The site addressed here on muconolactone delta-isomerase, from Pseudomonadota, mixes two kinds of chemistry. A helix presents greasy tryptophan and methionine side chains beside a charged aspartate, while the adjoining loop and strand offer polar groups and a second tryptophan. A binder must cover the nonpolar surface without stranding the polar groups away from water.

The target sequence is: MITAQNLKSKTVGLCCMVALAVASCLTPEAHAADQAGSAATDKVPTTRILAIGSFTRQPTKAQLDQMVPQEVSDTAWLAMDGKIDQWFARQDEEGVVFLMNVKTPDEAHALLEKLPLGRAGLMKFQLIPVGPLWPLTYLMRPRPKP

The starting design, a 74-residue minibinder with three helices, is: MSKEERRERNKKRFGKNLKKLDELLDNPGEYSEEVKQQMAETFSELLDTIAKVQGKPKEEYKQDEDEFKKAIFN

Co-folded model of the target and the binder:
Amino acid sequence: MITAQNLKSKTVGLCCMVALAVASCLTPEAHAADQAGSAATDKVPTTRILAIGSFTRQPTKAQLDQMVPQEVSDTAWLAMDGKIDQWFARQDEEGVVFLMNVKTPDEAHALLEKLPLGRAGLMKFQLIPVGPLWPLTYLMRPRPKP
Amino acid sequence: MSKEERRERNKKRFGKNLKKLDELLDNPGEYSEEVKQQMAETFSELLDTIAKVQGKPKEEYKQDEDEFKKAIFN
Repeated sequence: MITAQNLKSKTVGLCCMVALAVASCLTPEAHAADQAGSAATDKVPTTRILAIGSFTRQPTKAQLDQMVPQEVSDTAWLAMDGKIDQWFARQDEEGVVFLMNVKTPDEAHALLEKLPLGRAGLMKFQLIPVGPLWPLTYLMRPRPKP
Repeated sequence: MSKEERRERNKKRFGKNLKKLDELLDNPGEYSEEVKQQMAETFSELLDTIAKVQGKPKEEYKQDEDEFKKAIFN
């Protein structure tokens, strides 16, 4: 049978599985967001932002237990507000991936920095503007002969 | 009912269910099978509401739901 203490541990474990799936991904995502924004938007409109989340440093279990329940609640409200179209726990390291329904990296950043882990500087995001897959237009062109 | 009224109704239902789940988690001791079933149903309703607001099939969050049920009943 599951006790209140055991379920809280498993609930934190579920939240920690989302957060702990991001162990040791240390990338300068703030700088990547600026670069991605300038490079990706020249050809087609940006329609969404792919946000790849990493811990900036390894949080303690106590920090995760304290912060992750509110982190998950706030993230779920972002989805209810239509700001997150899809969410995933990273399987290559501890982290999350959000497909965000906003058009600029700045708007995505502002939303994510309001989350508990973002406010604490414990999580940062690489922000990749994405849009229609324009190379599909190549299906309408004759294939070059070898 | 307007799109705005449906959205506000769904947000209210979501917030109520989120609070209900928090209250169920505050029970001391071992959870009864009735409480575990209420937790599972409340969590499923939370995910269904998100999917509904986003215009997605309920199956979008099936794996999230399965992981939560596994945590409750194991």

All structures and outcomes here come from computation, not from experiment. Each step mutates the binder and compares it with the baseline, the best design so far.

The first step evaluates Leu18 to Phe, and the resulting binder is predicted to be much looser than the baseline. Leu18, in the first helix, only grazes target Ser73 and Trp77. The variant cannot be placed reliably on the target; the larger ring may crowd the interface or disturb the binder's own packing.

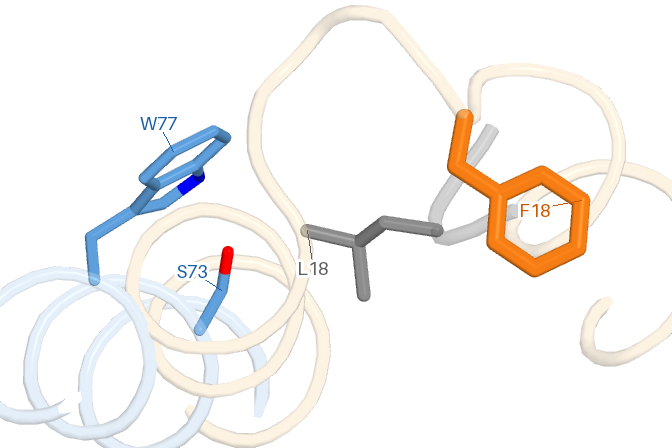
Leu18 to Phe, overlaid on the baseline pose near Ser73 and Trp77, with the old side chain gray, the new one orange and target residues blue. Only one of the repeated predictions is pictured each time, with dashes for its possible hydrogen bonds; the text follows the consensus of the predictions, so the two can differ.

The predicted affinity conferred by Tyr61 to Leu trails that of the baseline by a wide margin. From the third helix, Tyr61 rests against target Trp87. Leucine stays hydrophobic but lacks the flat ring and hydroxyl, which may suit an indole better, although the variant's position is too uncertain to confirm this.

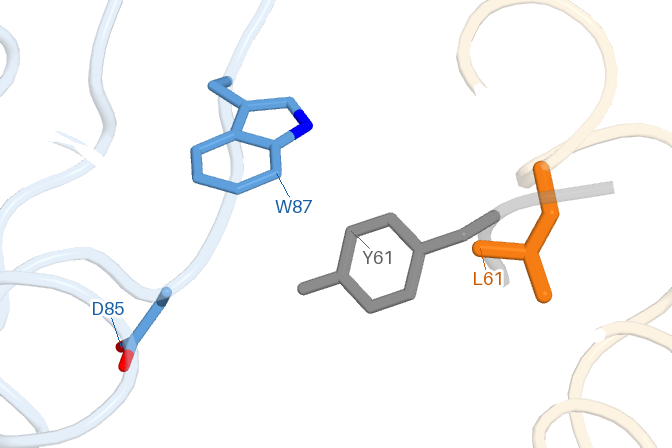
Tyr61 to Leu, overlaid on the baseline pose near target Asp85 and Trp87.

With Phe14 to Met and Asn74 to Ser, the binder is expected to associate far less readily. Phe14, in the first helix, covers target Ala76, Trp77 and Met80, while the terminal Asn74 brushes target Ile2 and Lys10. No dependable pose emerges. Replacing a rigid ring with a flexible chain is the likelier cause, but the mutations are not separated.

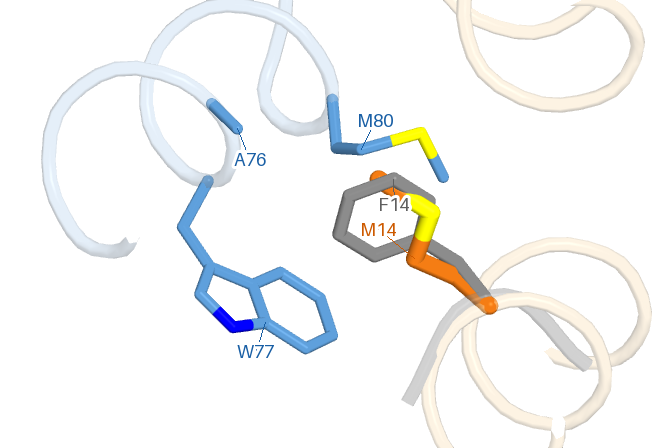
Phe14 to Met, overlaid on the baseline pose near target Ala76, Trp77 and Met80.

Asn10 to Gln and Gln54 to Ala are evaluated next, and the modelled binding is looser. Asn10, in the first helix, has only marginal contact with target Met80, whereas Gln54, in the second, hydrogen-bonds to the backbone of target Ile84. Alanine's side chain cannot make that bond, a plausible cost, though the pose is uncertain and either mutation could contribute.

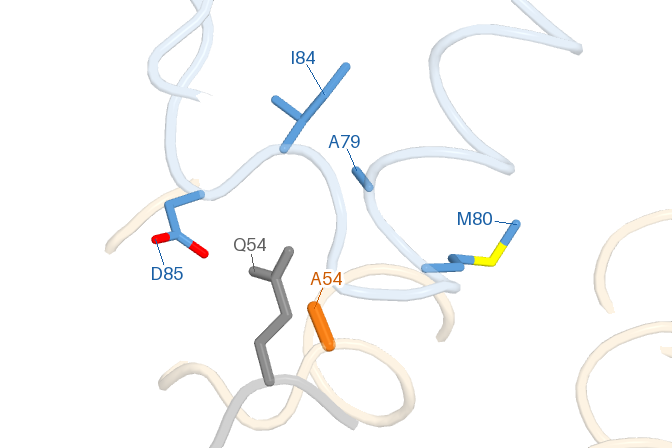
Gln54 to Ala beside target Ala79, Met80, Ile84 and Asp85.

The computed affinity conferred by Gly29 to Gln roughly equals that of the baseline, and the mutation is not kept. The loop glycine forms a backbone hydrogen bond with target Ala4. Glutamine makes no persistent contact, and binder Tyr31 also leaves target Leu7, suggesting that these particular contacts contribute little.

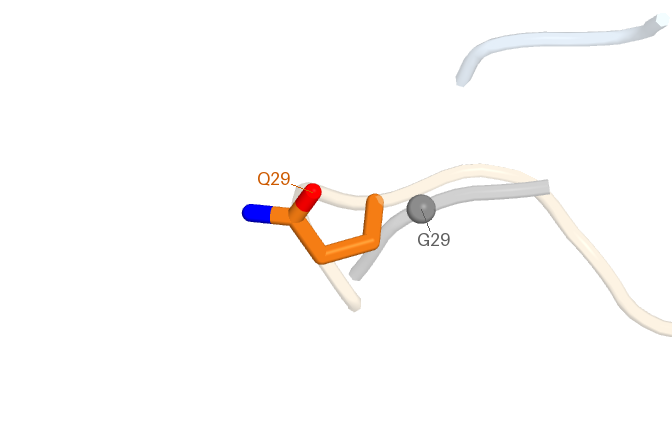
Gly29 to Gln, with no target residue close enough to be drawn.

The variant carrying Phe14 to Tyr and Gln54 to Glu is predicted to associate much less readily. Its placement is unresolved. Tyrosine brings a hydroxyl to the nonpolar patch of target Ala76, Trp77 and Met80, and glutamate puts a charge where the amide bonded to the target's Ile84 backbone. Either could be unfavorable.

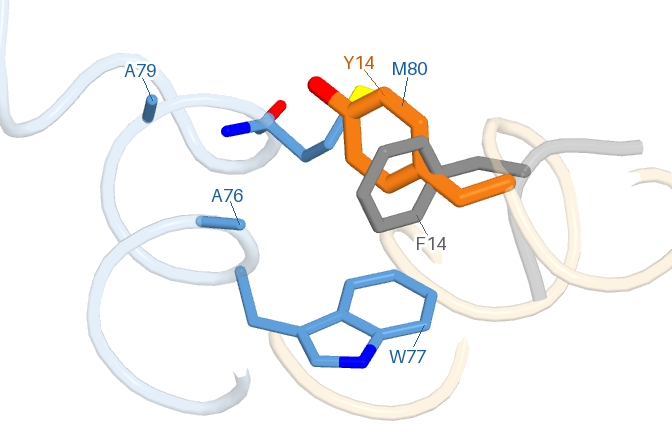
Phe14 to Tyr, overlaid on the baseline pose near target Ala76, Trp77, Ala79 and Met80.

The next step tests Asp64 to Leu, and the binder is computed to be far looser. Asp64, in the third helix, hydrogen-bonds to target Trp87. The variant has no trustworthy pose, but a leucine side chain cannot accept a hydrogen bond, so added hydrophobicity appears a poor substitute even beside a tryptophan.

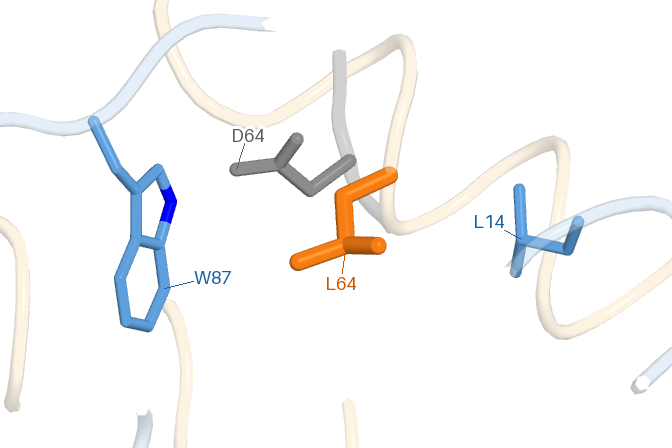
Asp64 to Leu, overlaid on the baseline pose near target Leu14 and Trp87.

With Phe14 to Ile and Glu67 to Ala, predicted affinity falls well short of the baseline. Glu67, in the third helix, lies at the fringe of target Leu14 and Met17. Branched isoleucine may cover target Trp77 and Met80 less well than phenylalanine, but the second mutation and an ill-defined complex leave this an inference.

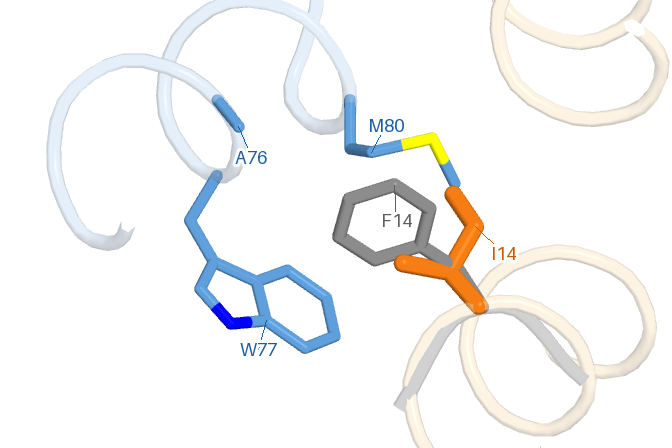
Phe14 to Ile, overlaid on the baseline pose near target Ala76, Trp77 and Met80.

A binder bearing Glu30 to Leu and Ile50 to Ala is expected to associate far less readily. The loop residue Glu30 lies against target Met1 and Ile2, and Ile50, in the second helix, contacts both Met80 and Trp87 of the target. Alanine could leave a gap between them, although neither mutation is isolated and the new geometry is unclear.

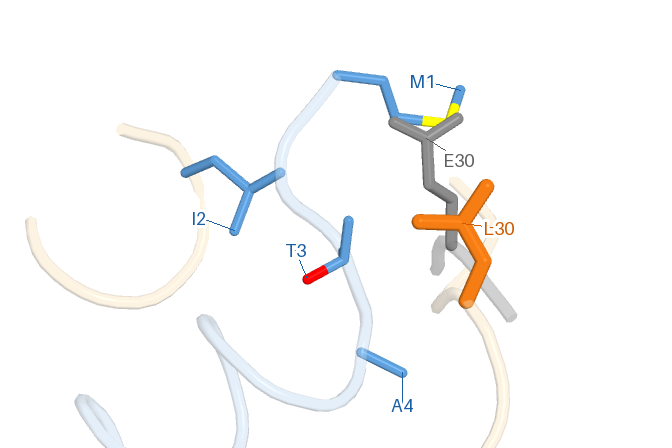
Glu30 to Leu beside target Met1, Ile2, Thr3 and Ala4.

Lys11 to Leu is then evaluated with Phe14 to Tyr, and the predicted binding is much looser. Lys11, in the first helix, lies along target Trp77 and forms a salt bridge with target Asp81. Leucine keeps only the nonpolar part of that chemistry, and tyrosine again adds a hydroxyl near target Met80. Without a reliable pose, their effects cannot be apportioned.

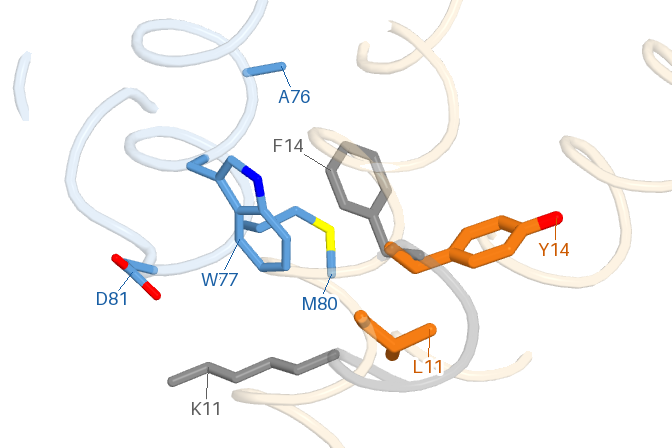
Lys11 to Leu and Phe14 to Tyr, overlaid on the baseline pose near target Ala76, Trp77, Met80 and Asp81.

The modelled affinity conferred by Tyr61 to Leu and Asn74 to Asp trails that of the baseline. Leu61 just reaches target Trp87, where tyrosine packed against it, and Asp74 gives up the faint contacts with target Ile2 and Lys10. This supports a role for the ring, but does not explain why the loss is smaller than with Leu61 alone.

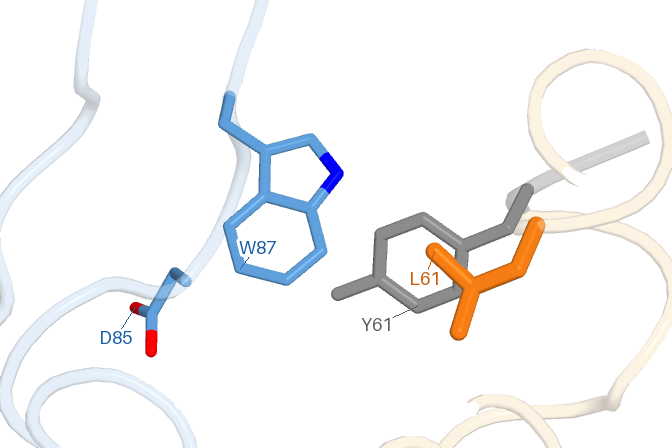
Tyr61 to Leu beside target Asp85 and Trp87.

With Leu18 to Glu and Glu30 to Leu, the binder is predicted to associate much less readily. The complex is poorly defined. Glutamate puts a charge at a nonpolar position bordering target Ser73 and Trp77, which may be costly, while leucine removes one near target Met1 and Ile2.

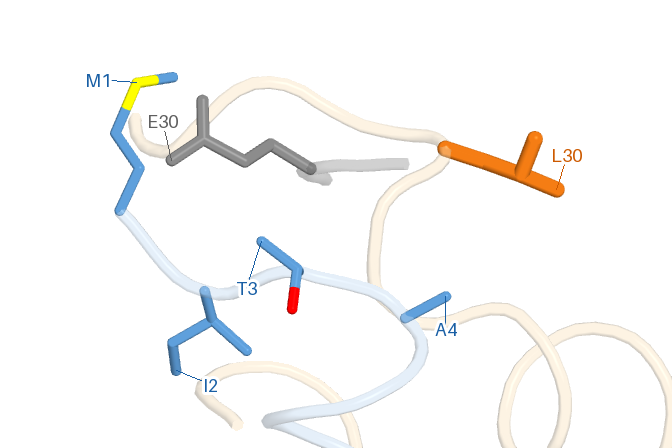
Glu30 to Leu, overlaid on the baseline pose near target Met1, Ile2, Thr3 and Ala4.

The following step combines Lys11 to Tyr with Met39 to Tyr, giving a far looser binder in the prediction. Tyr11 cannot form the salt bridge to target Asp81, and Tyr39 adds a rigid ring to the second helix where methionine lay against target Leu7. Both are plausible liabilities, and the variant finds no convincing position.

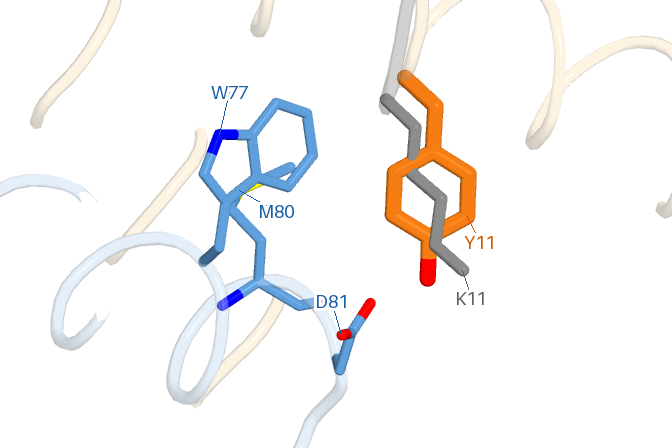
Lys11 to Tyr, overlaid on the baseline pose near target Trp77, Met80 and Asp81.

The computed affinity conferred by Glu30 to Lys falls far below that of the baseline. The mutation reverses the charge beside target Met1 and Ile2, and no credible pose results. Those contacts involve no salt bridge, so they do not explain a loss this large.

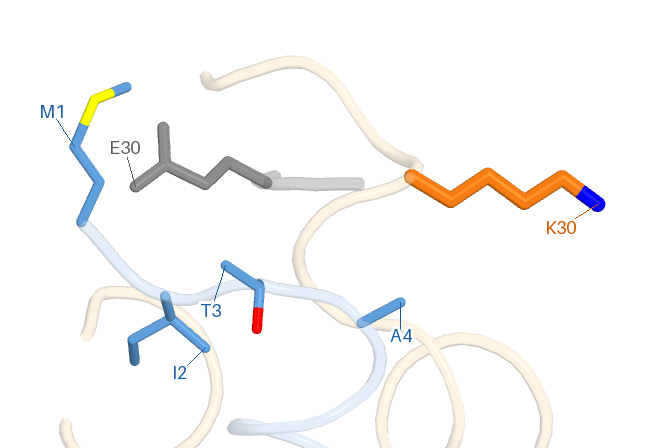
Glu30 to Lys, overlaid on the baseline pose near target Met1, Ile2, Thr3 and Ala4.

The variant with Gln54 to Glu alone is expected to associate far less readily. Glutamate has nearly the same shape but cannot donate a side-chain hydrogen bond to the target's Ile84 backbone, and it brings negative charge near target Asp85. Although the pose is uncertain, a need for the neutral amide would also fit the earlier alanine result.

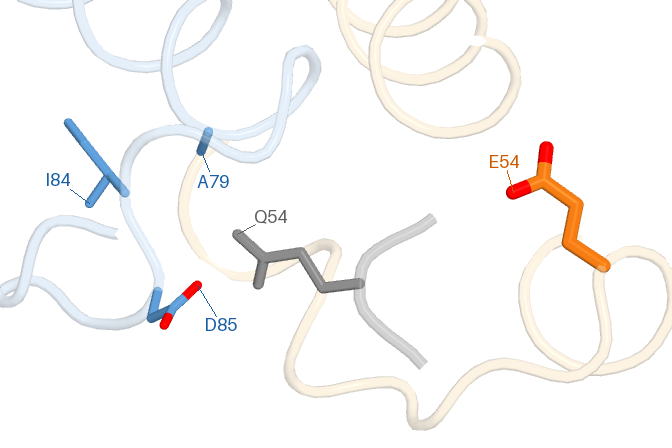
Gln54 to Glu, overlaid on the baseline pose near target Ala79, Ile84 and Asp85.

Ala71 to Lys is evaluated next, and the resulting binder is predicted to be much looser. Ala71, in the third helix, sits against target Lys10. A long cationic side chain could be both crowded and repelled there, though the variant cannot be positioned well enough to tell.

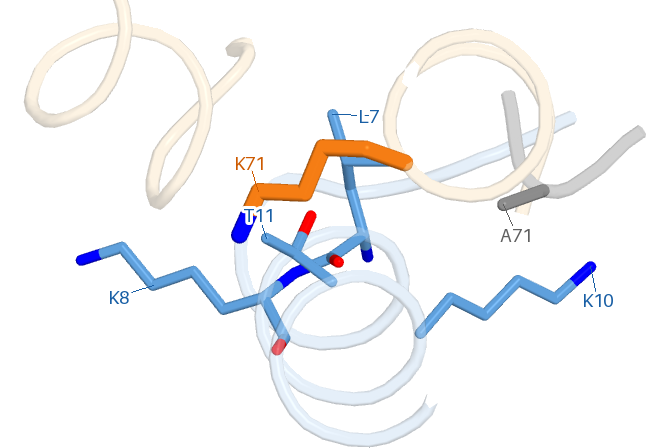
Ala71 to Lys, overlaid on the baseline pose near target Leu7, Lys8, Lys10 and Thr11.

The predicted affinity conferred by Lys56 to Arg exceeds that of the baseline, and this variant becomes the new baseline. In the loop after the second helix, lysine hydrogen-bonded to the backbone of target Asp85, whereas arginine only skims target Gln86. Binder Gln54 now packs against target Gln86 and bonds to it through its own backbone. Binder Lys11 shifts from target Trp77 to Met80, and binder Tyr61 loses its packing on target Trp87. The gain may therefore reflect a resettled interface more than any bond made by arginine.

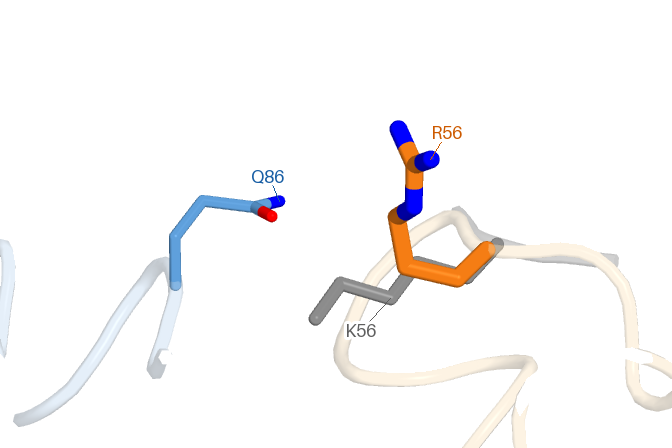
Lys56 to Arg beside target Gln86, with the earlier binder overlaid on the variant's pose.

With Arg7 to His and Asn10 to Gln added in the first helix, the binder is predicted to associate more readily than the Arg56 baseline, and both are kept. In that baseline Arg7 lies against target Asp81 and Gly82. His7 keeps the Asp81 contact and hydrogen-bonds to the backbone of target Met80, as Arg7 did in the starting design. Gln10, like asparagine, makes only glancing contact with that methionine.

Elsewhere, binder Lys11 regains target Trp77 and binder Arg56 settles against target Gln86. Binder Gln54 gains packing on target Asp85 but loses its contacts with Gln86 and a hydrogen bond to the Trp87 backbone. The compact histidine may help seat the helix, but neither mutation is tested alone.

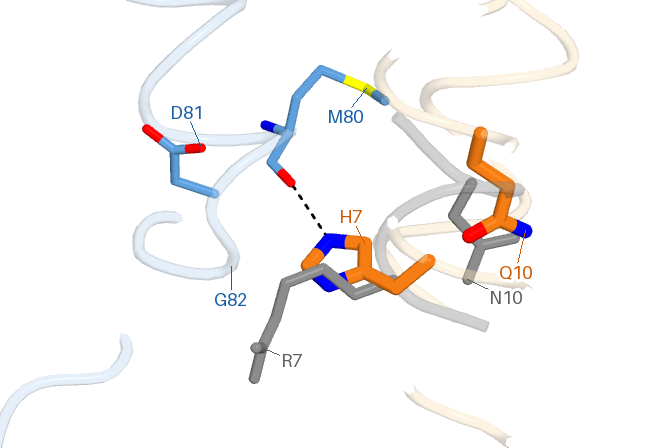
Arg7 to His and Asn10 to Gln beside target Met80, Asp81 and Gly82.

The best design overall carries Arg7 to His, Asn10 to Gln and Lys56 to Arg. It is predicted to bind far better than the starting design, with a confidently modelled interface.

Its sequence is: MSKEERHERQKKRFGKNLKKLDELLDNPGEYSEEVKQQMAETFSELLDTIAKVQGRPKEEYKQDEDEFKKAIFN

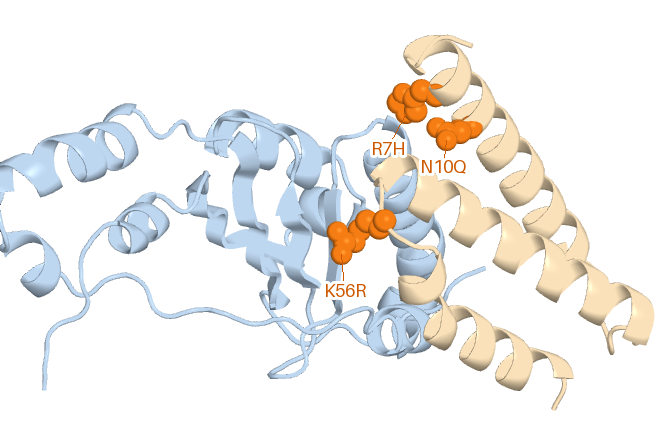
The final complex, with the target pale blue, the binder pale orange and the side chains that differ from the start as orange spheres.

The predictions favor a nonpolar center with well-placed polar partners around it. Binder Phe14 covers target Ala76, Trp77 and Met80, with binder Thr49 and Val53 also enclosing the methionine. Target Trp87 meets binder Ile50 and Tyr61, the latter supplying both packing and a hydrogen bond. Around them, binder Lys11 pairs its charge with target Asp81, binder His7 and Gln54 hydrogen-bond to the target backbone at Met80 and Ile84, and binder Arg56 rests on target Gln86.

Single mutations argue against a charge at binder position 54, a ring at 18, leucine at 61 or 64, and lysine at 30 or 71, even though several of these positions lie outside the final design's main contacts. Replacements of Lys11, Phe14 and Ile50 also fare poorly, but only ever alongside other mutations. The modelled preference is to preserve the aromatic packing, salt bridge and backbone hydrogen bonds, and to seek gains through modest polar changes at the rim.